# A minibinder against a Lachnospiraceae chloramphenicol phosphotransferase

The binder covered a mixed surface on chloramphenicol phosphotransferase from Lachnospiraceae. One side offered aromatic and aliphatic side chains, the other a loop rich in polar and charged groups, and further acids and lysines lay around the rim. The 63-residue minibinder met this surface with its first helix, its loops and parts of its strands. All structures and binding effects described here were computed, and only experiments could confirm them.

Target sequence: MKRGKVIFLNGVSSSGKTTLAWKIQDLAKEPYYQISQDMFCEIWPGQFWTIMPEKIFNHTMSLMYSTVRMFVDKGENVVLDHVLLCDEKLKSDNGEATLQEFKEIMNDVKVLYVKVECPIEELQRREKLRGNREVGLAESQIELLNPQHDYDIVINTYNDNTEVSAKRILELIGHE

Starting binder sequence: RPLISMDNVQYALRKFLKAYDEDPSLRYADYEVPRATGDGSSAVVRVWKNAEGDLLLEIVELR

Co-folded model of the target and the binder:
């Protein structure tokens, strides 16, 4: 059975990753399953987040990466919707080590790494409309994303047409 | 289901660490955080560091 491929979407909270993932699913000529950080964080038993959140988050991300690999091994393509941060002060944001774990799990899998950007004023507007994220959260994350050279492509969800962006991503990951 | 998003939890932790760096005698800090429901309700979370250096978080009030 042919292995699936992975589109790795990384961007700050409210940057438009979910909308982009849905457009990718809509335009792809083969199925792509959406797997997201938010999905995995929502299935954790809520009371245990209030004990040791860094350990819970790191374990939950490891489970998510193993789940992505399982889909890929079954021949399914995945669009992964992620907020992978590199904050040296916060253990749950040690993104270099976490990215290395993902790369080891996916060592023989085709992965397209996408940086998803959005101007700060638009991020703030989207946070206010969303209501379930503290205003300022996305701004606090901008400088913690991985460096530009770790990505195959950069997309701006405010300045770029979403359909054009999704098509470019699908061209890059392959017409195979 | 969690009452607050993990993103908001991490943000509270980062704010605490910044405050702790400026004042290492700080024992804890409380932050008001929107609930995951997005309906205007909030929670007050308390963040502190234990003797082993682990960051801990607890909901101390629902608003």
């Amino acid at each position: 059975m042919k292995r699936g491929k992975v589109i790795f979407l990384n961007g700050v909270s409210s940057s438009g990753k979910t909308t982009l993932a849905w457009k990718i699913q809509d335009l792809a000529k083969e199925p792509y399953y959406q797997i997201s950080q938010d999905m995995f964080c929502e299935i954790w038993p809520g009371q245990f987040w209030t004990i040791m959140p860094e350990k819970i988050f790191n374990h939950t991300m490891s489970l998510m990466y193993s789940t992505v690999r399982m889909f890929v091994d079954k021949g399914e393509n995945v669009v992964l919707d992620h907020v992978l941060l590199c904050d040296e002060k916060l253990k749950s944001d040690n993104g270099e080590a976490t990215l290395q774990e993902f790369k080891e799990i996916m060592n023989d899998v085709k992965v397209l790494y996408v940086k998803v950007e959005c101007p700060i004023e638009e991020l703030q507007r989207r946070e206010k409309l969303r209501g379930n994220r503290e205003v300022g959260l996305a701004e606090s994350q901008i400088e913690l994303l991985n460096p530009q050279h770790d990505y195959d492509i950069v997309i701006n969800t405010y300045n770029d047409n979403t359909e054009v962006s999704a098509k470019r991503i699908l061209e890059l990951i392959g017409h195979e | 289901r969690p009452l607050i998003s993990m993103d908001n939890v991490q943000y509270a932790l980062r704010k605490f660490l910044k405050a702790y760096d400026e004042d290492p005698s700080l024992r804890y800090a409380d932050y008001e955080v929107p609930r995951a429901t997005g309906d205007g309700s909030s929670a007050v979370v308390r963040v502190w560091k234990n003797a082993e250096g682990d960051l801990l978080l607890e909901i101390v009030e629902l608003r």

Each mutant carried a single substitution and was compared with the working design, meaning the best-ranked sequence up to that point.

## The first turn of the binder's helix

Asp7Pro ranked worse than the starting design. The binder's Asp7 had formed a salt bridge with target Arg133 and rested against target Leu137, although it also sat near the like charge of target Asp38. Proline touched Arg133 and Leu137 but could not pair with the arginine's charge, and binder Arg14 lost its hydrogen bond to target Ser140. The salt bridge was probably worth more than relief from the neighboring acid.

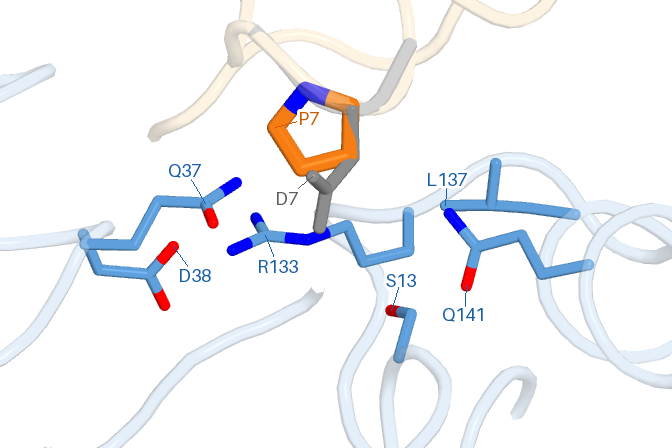
Asp7Pro near target Asp38, Arg133 and Leu137, with the old side chain in gray, the new one in orange and target residues in blue. Each close-up shows one of several predicted models, with close polar atoms joined by dashes; some don't hold up in repeat predictions, and the text doesn't count them.

Val9Phe was predicted to destabilize the complex. Valine at this helix position had lain against the ring of target Pro53. The larger phenylalanine met target Trp49 instead, while binder Pro2 lost its own contact with that tryptophan. The aromatic ring seemed only to replace an existing contact at Trp49 while giving up the one at Pro53.

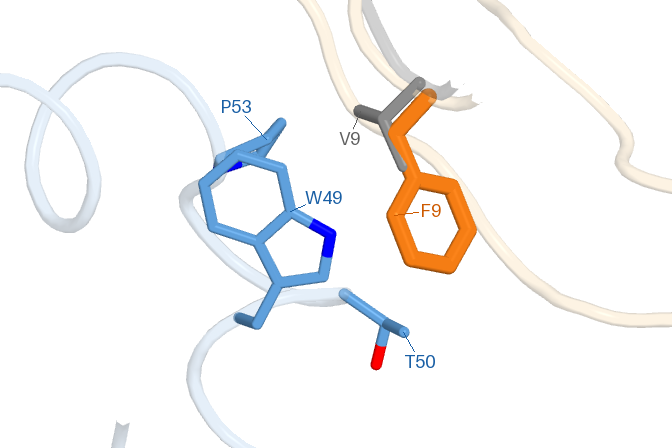
Val9Phe beside target Trp49, Thr50 and Pro53.

With Val9Ser, predicted binding was weaker. Serine did not keep the contact with target Pro53 and only grazed target Trp49. A larger aromatic residue and a smaller polar one had both left Pro53, which suggested that the compact, nonpolar valine fitted this spot well.

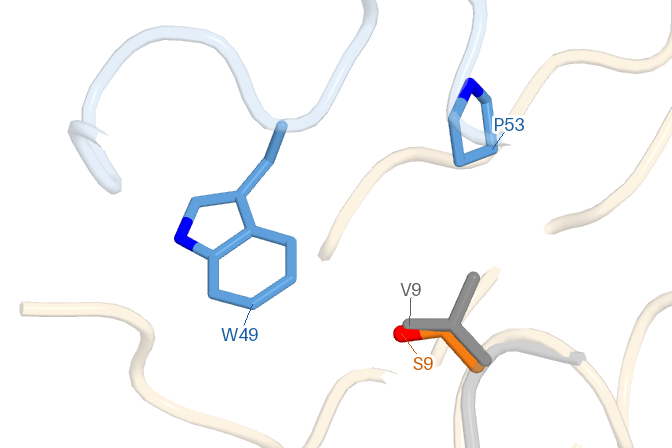
Val9Ser with target Trp49 and Pro53.

Asp7Phe ranked far worse. Phenylalanine reached target Gln37 and Val83 in addition to Arg133 and Leu137, but the salt bridge was gone, and binder Leu56 came away from target Met52. Both replacements for Asp7 had removed the charge, and in both a new hydrogen bond from binder Ser5 to Arg133 was not enough to compensate. The larger penalty here may have come from burying a bulky ring among polar groups.

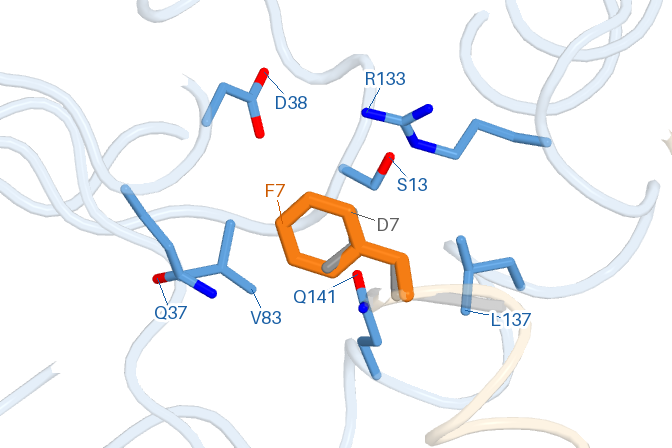
Asp7Phe among target Gln37, Asp38, Val83, Arg133 and Leu137.

## Binder loops, the second strand and helix position 8

Predicted binding weakened with Arg35Gln. This binder loop residue had only brushed target Gly131 and Asn132, and glutamine kept just a faint contact with Asn132. Such marginal contacts did not explain the result, though the loss of positive charge or a change in the loop's preferred shape could have contributed.

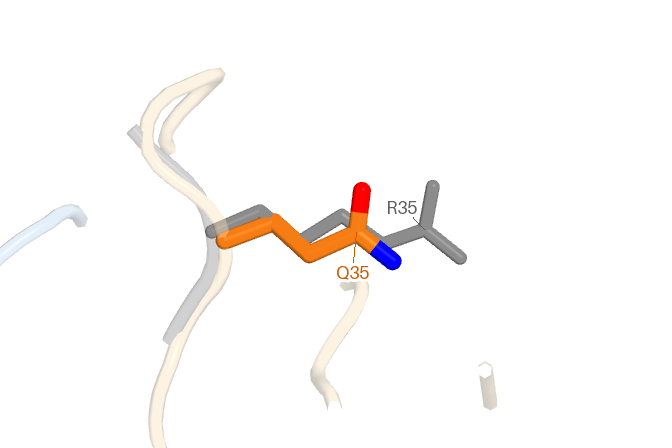
Arg35Gln, with no target residue close enough to be drawn.

Asn8Ser was predicted to destabilize the complex substantially. From the binder's helix, Asn8 had hydrogen-bonded to the backbone of target Asn132 and Glu134 while lying against Arg133. The shorter serine made neither bond and scarcely reached Glu134. Binder Ser5 also lost target Arg133, and binder Tyr11 lost target Gly136. New contacts from binder Met6 to target Trp44 and from binder Asp7 to target Ser13 did not offset this. An asparagine amide can both donate and accept hydrogen bonds, which probably let it hold the exposed backbone of this loop.

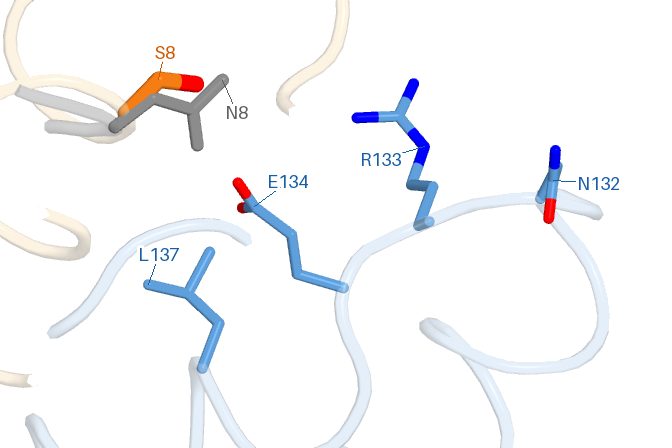
Asn8Ser facing target Asn132, Arg133, Glu134 and Leu137.

The Asn50Asp mutant ranked worse. Neither residue at this position in the binder's second strand touched the target consistently. Elsewhere, binder Pro2 lost target Trp49 and binder Leu56 lost target Met52. The effect was presumably indirect, perhaps through the added negative charge, but the contacts gave no clear cause.

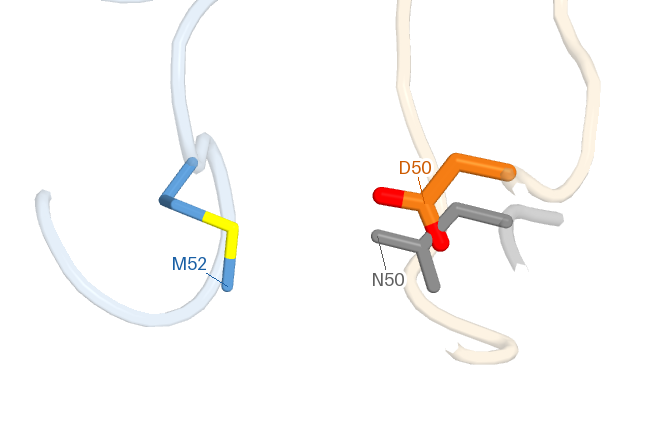
Asn50Asp with target Met52.

Gly38Ser gave weaker predicted binding. The binder's loop glycine had skimmed target Arg130, Gly131 and Asn132, and serine added a hydrogen bond to the Arg130 backbone. On the other side of the interface, however, binder Asp54 and Leu56 both lost contact with target Met52. Glycine permits backbone shapes that other residues disfavor, so the new bond may have come at the cost of the binder's overall seating.

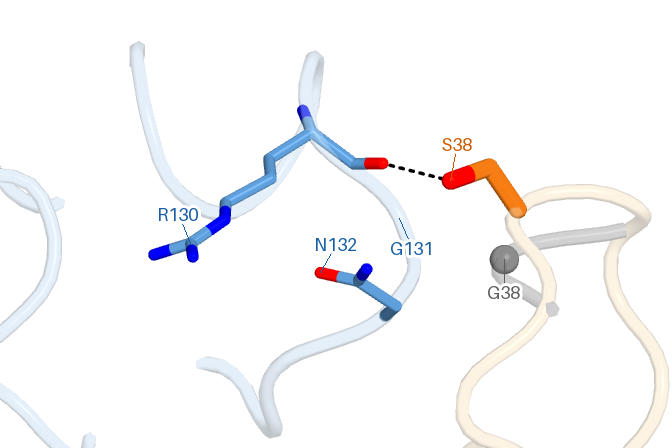
Gly38Ser next to target Arg130, Gly131 and Asn132.

For Asn8His, predicted binding was much weaker. Histidine leaned on target Glu134 and Leu137 but reproduced neither of the asparagine's backbone hydrogen bonds. Binder Asp7 gained hydrogen bonds to target Ser13 and Gln141, while binder Ser5 lost target Arg133 and binder Gln10 lost target Phe57. Taken with serine, this implied that polarity alone was insufficient at position 8 and that the amide's reach and geometry mattered.

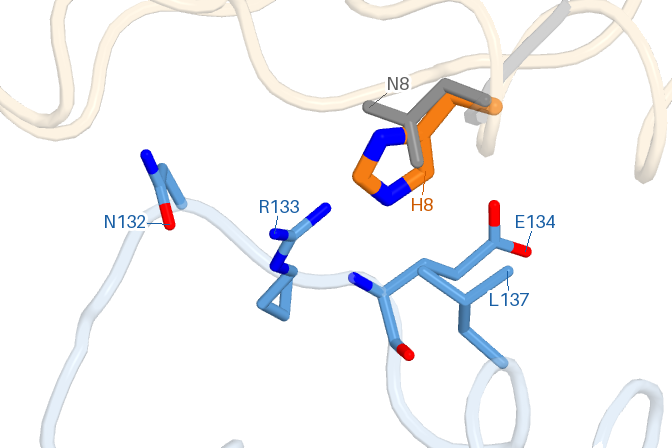
Asn8His against target Asn132, Arg133, Glu134 and Leu137.

## The flanks of the site

Leu57Pro was predicted to destabilize the complex. Leu57, in the binder's third strand, had covered target Thr50 and Pro53. Proline kept both and added target Trp49, but binder Val9 lost Pro53, and binder Pro2 lost target Glu42 and Trp49. Proline has no backbone NH and restricts a strand's shape, so it may have disturbed the surrounding fit despite making good contacts itself.

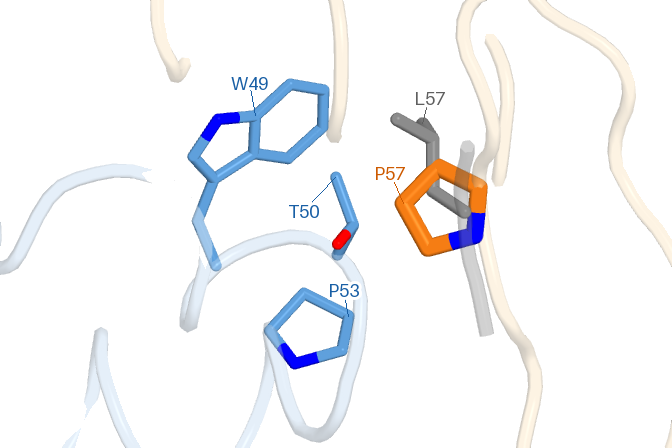
Leu57Pro alongside target Trp49, Thr50 and Pro53.

Tyr11Trp ranked below the working design. The tyrosine on the binder's helix had stretched across target Glu134, Gly136, Leu137 and Ser140, whereas tryptophan retained only Glu134 and Leu137. Binder Arg14 also lost its hydrogen bond to Ser140, and binder Lys15 its salt bridge to Glu134. The wider ring apparently fitted this surface less well and unsettled its polar neighbors.

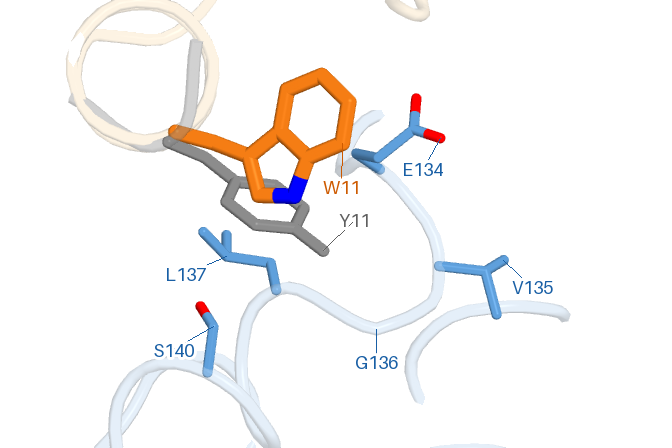
Tyr11Trp over target Glu134, Gly136, Leu137 and Ser140.

Asp54Ala weakened predicted binding. This aspartate in the binder's third strand had touched target Met52 and formed a salt bridge with target Lys91. Alanine, short and uncharged, made no lasting contact with the target. No other contacts changed, so the local loss was the likely cause.

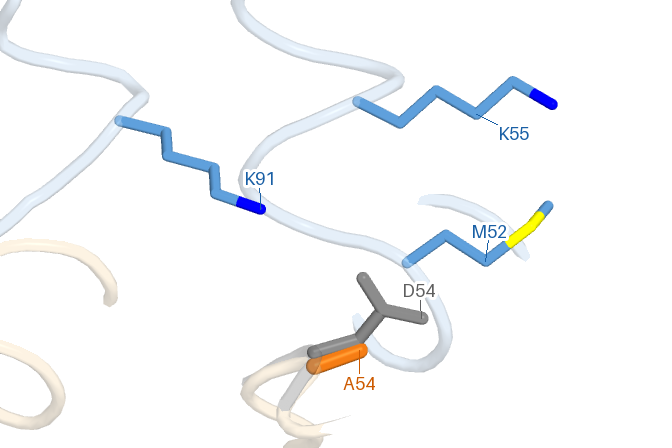
Asp54Ala near target Met52, Lys55 and Lys91.

The charge reversal Arg1Glu ranked worse. The binder's N-terminal arginine had made glancing contact with target Glu42 and Gly46, and glutamate did not stay in touch with either. Binder Met6 picked up target Trp44, without a net benefit. A positive charge plausibly suited the neighborhood of Glu42 better than another acid did.

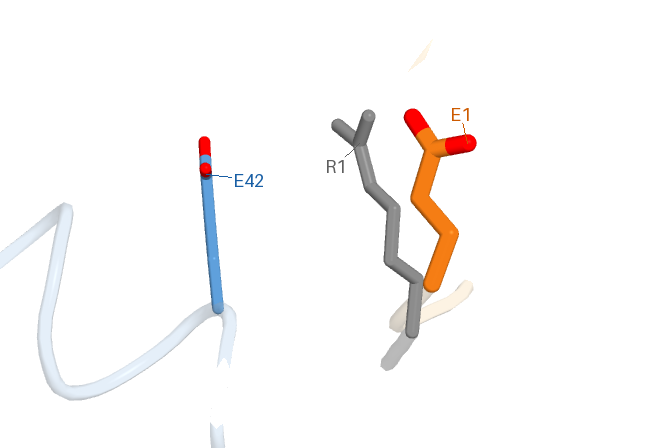
Arg1Glu with target Glu42.

## The central helix face and the third strand

Gln10Leu was predicted to stabilize the complex. Glutamine on the binder's helix had rested against target Phe57 and hydrogen-bonded to target Ser92 and Asp93. Leucine gave up those bonds, kept Phe57 and added target Pro53. Binder Leu13 gained contact with target Glu54, and binder Trp48 and Leu56 with target Thr50, while binder Pro2 and Met6 left target Trp49. Covering the nonpolar rings of Pro53 and Phe57 was probably worth more than hydrogen bonds that water could also supply. This mutant became the working design.

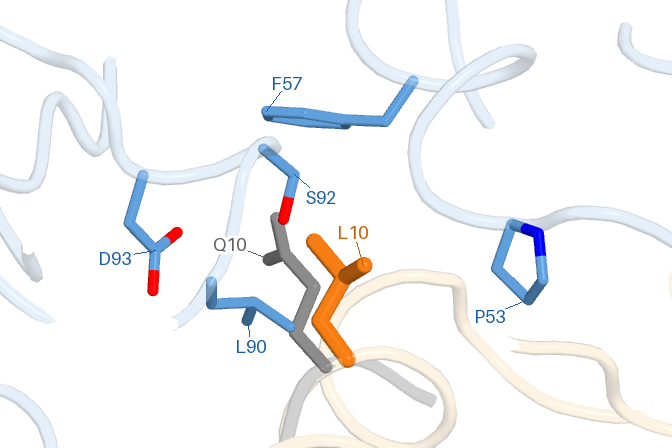
Gln10Leu among target Pro53, Phe57, Leu90, Ser92 and Asp93.

On that background, Leu56Ala ranked worse. The binder's Leu56 had sat against target Thr50 and Met52, whereas alanine only brushed target Thr50, Ile51 and Pro53. Binder Trp48 lost Thr50, binder Asp54 lost Met52, and a backbone-to-backbone hydrogen bond between binder Leu57 and target Ile51 disappeared. Binder Ile4 and Val9 gained contact with target Trp49, but that did not compensate. The leucine appeared to help hold the third strand against this target loop.

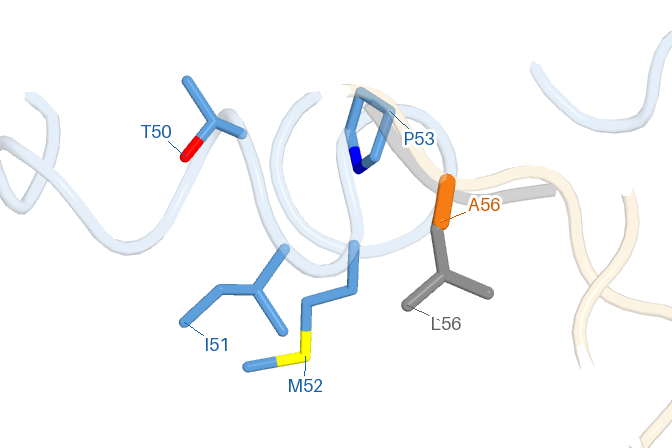
Leu56Ala beside target Thr50, Ile51, Met52 and Pro53.

With Leu17Val, predicted binding was stronger. Leucine, farther along the binder's helix, had touched target Lys89 and Leu90, and valine kept only Lys89. The contacts did not explain the gain, although a shorter side chain may have sat more easily against this loop. The substitution joined Gln10Leu in the working design.

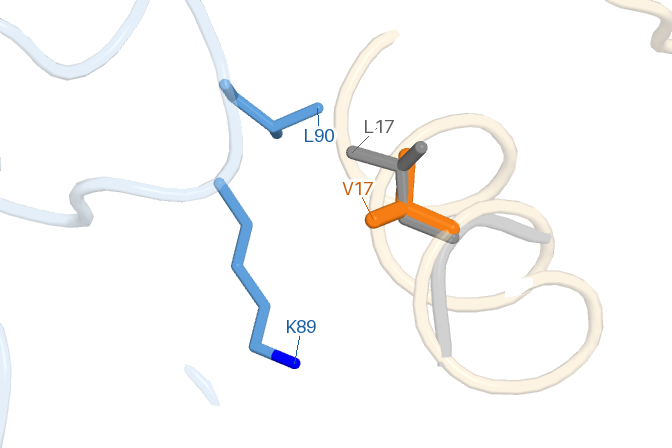
Leu17Val next to target Lys89 and Leu90.

Leu56Asn ranked far worse than that working design. Asparagine lost the leucine's hold on target Thr50 and Met52 and made only slight contact with Thr50 and Ile51. As with alanine, binder Trp48 left Thr50 and the backbone bond from binder Leu57 to Ile51 was lost. Binder Leu10 also came off target Pro53. Asparagine is close to leucine in size, so the two mutants together suggested a need for both bulk and nonpolar character.

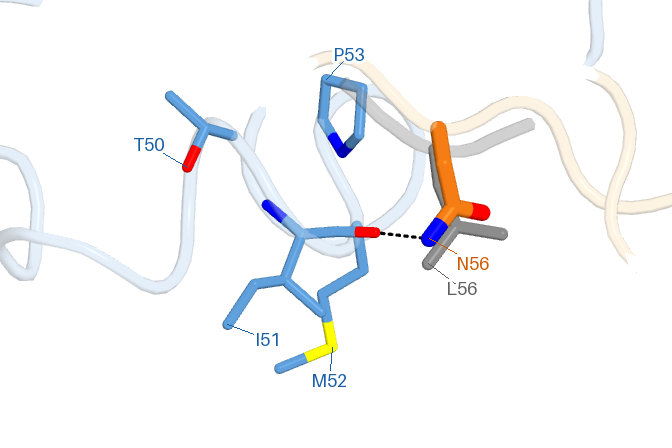
Leu56Asn with target Thr50, Ile51, Met52 and Pro53.

Asn8His, now combined with binder Leu10 and Val17, was again predicted to destabilize the complex greatly. Histidine touched target Glu134 but lacked the hydrogen bonds to the Asn132 and Glu134 backbone. Binder Ser5 lost target Arg133, binder Leu10 lost target Pro53, and binder Arg14 lost a salt bridge with target Asp87. The gains elsewhere on the helix had evidently not made the asparagine dispensable.

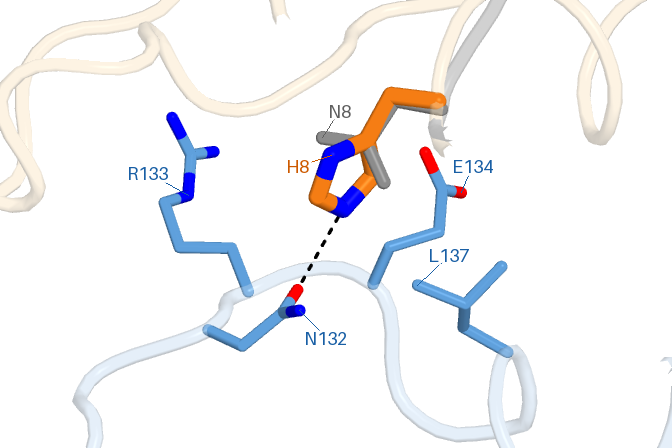
Asn8His in the Gln10Leu + Leu17Val background, facing target Asn132, Arg133, Glu134 and Leu137.

## The interface as a whole

The best design was Gln10Leu + Leu17Val. It ranked better than the starting sequence, and its interface was predicted with confidence.

Final binder sequence: RPLISMDNVLYALRKFVKAYDEDPSLRYADYEVPRATGDGSSAVVRVWKNAEGDLLLEIVELR

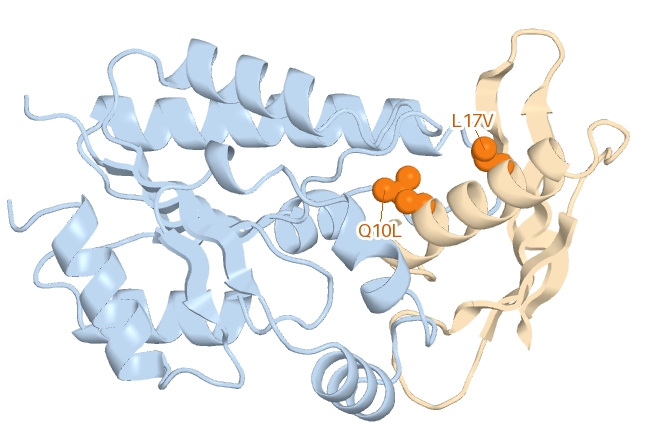
The final complex, with the target in pale blue, the binder in pale orange and the side chains that differ from the start as orange spheres.

On the polar side of the site, the predictions favored precise partners. Binder Asn8 bonded to the backbone of target Asn132 and Glu134, and both a smaller and a larger replacement carried heavy penalties. Binder position 7 favored an acid paired with target Arg133, even with target Asp38 nearby. At binder position 11, tyrosine covered the target surface from Glu134 to Ser140 better than tryptophan did.

On the nonpolar side, they favored medium-sized aliphatic residues: binder Val9 and Leu10 over target Pro53, with Leu10 also on target Phe57, binder Leu56 on target Thr50 and Met52, and binder Leu57 with its backbone NH intact beside target Ile51. At the rim, the preferred binder residues were Asp54 near target Lys55 and Lys91, Arg1 near target Glu42, and the short Val17 against target Lys89. Binder Arg14, Lys15 and Asp21 also formed salt bridges in the final model, but were never substituted.

The predictions argued against extra aromatic bulk at binder positions 7, 9 and 11, proline at 7 or 57, and small or polar residues at 9 and 56. They also favored leaving binder Arg35, Gly38 and Asn50 alone, although these made little or no contact. A new contact was no assurance of a better rank, particularly when established backbone hydrogen bonds, salt bridges or nonpolar contacts were lost along the way.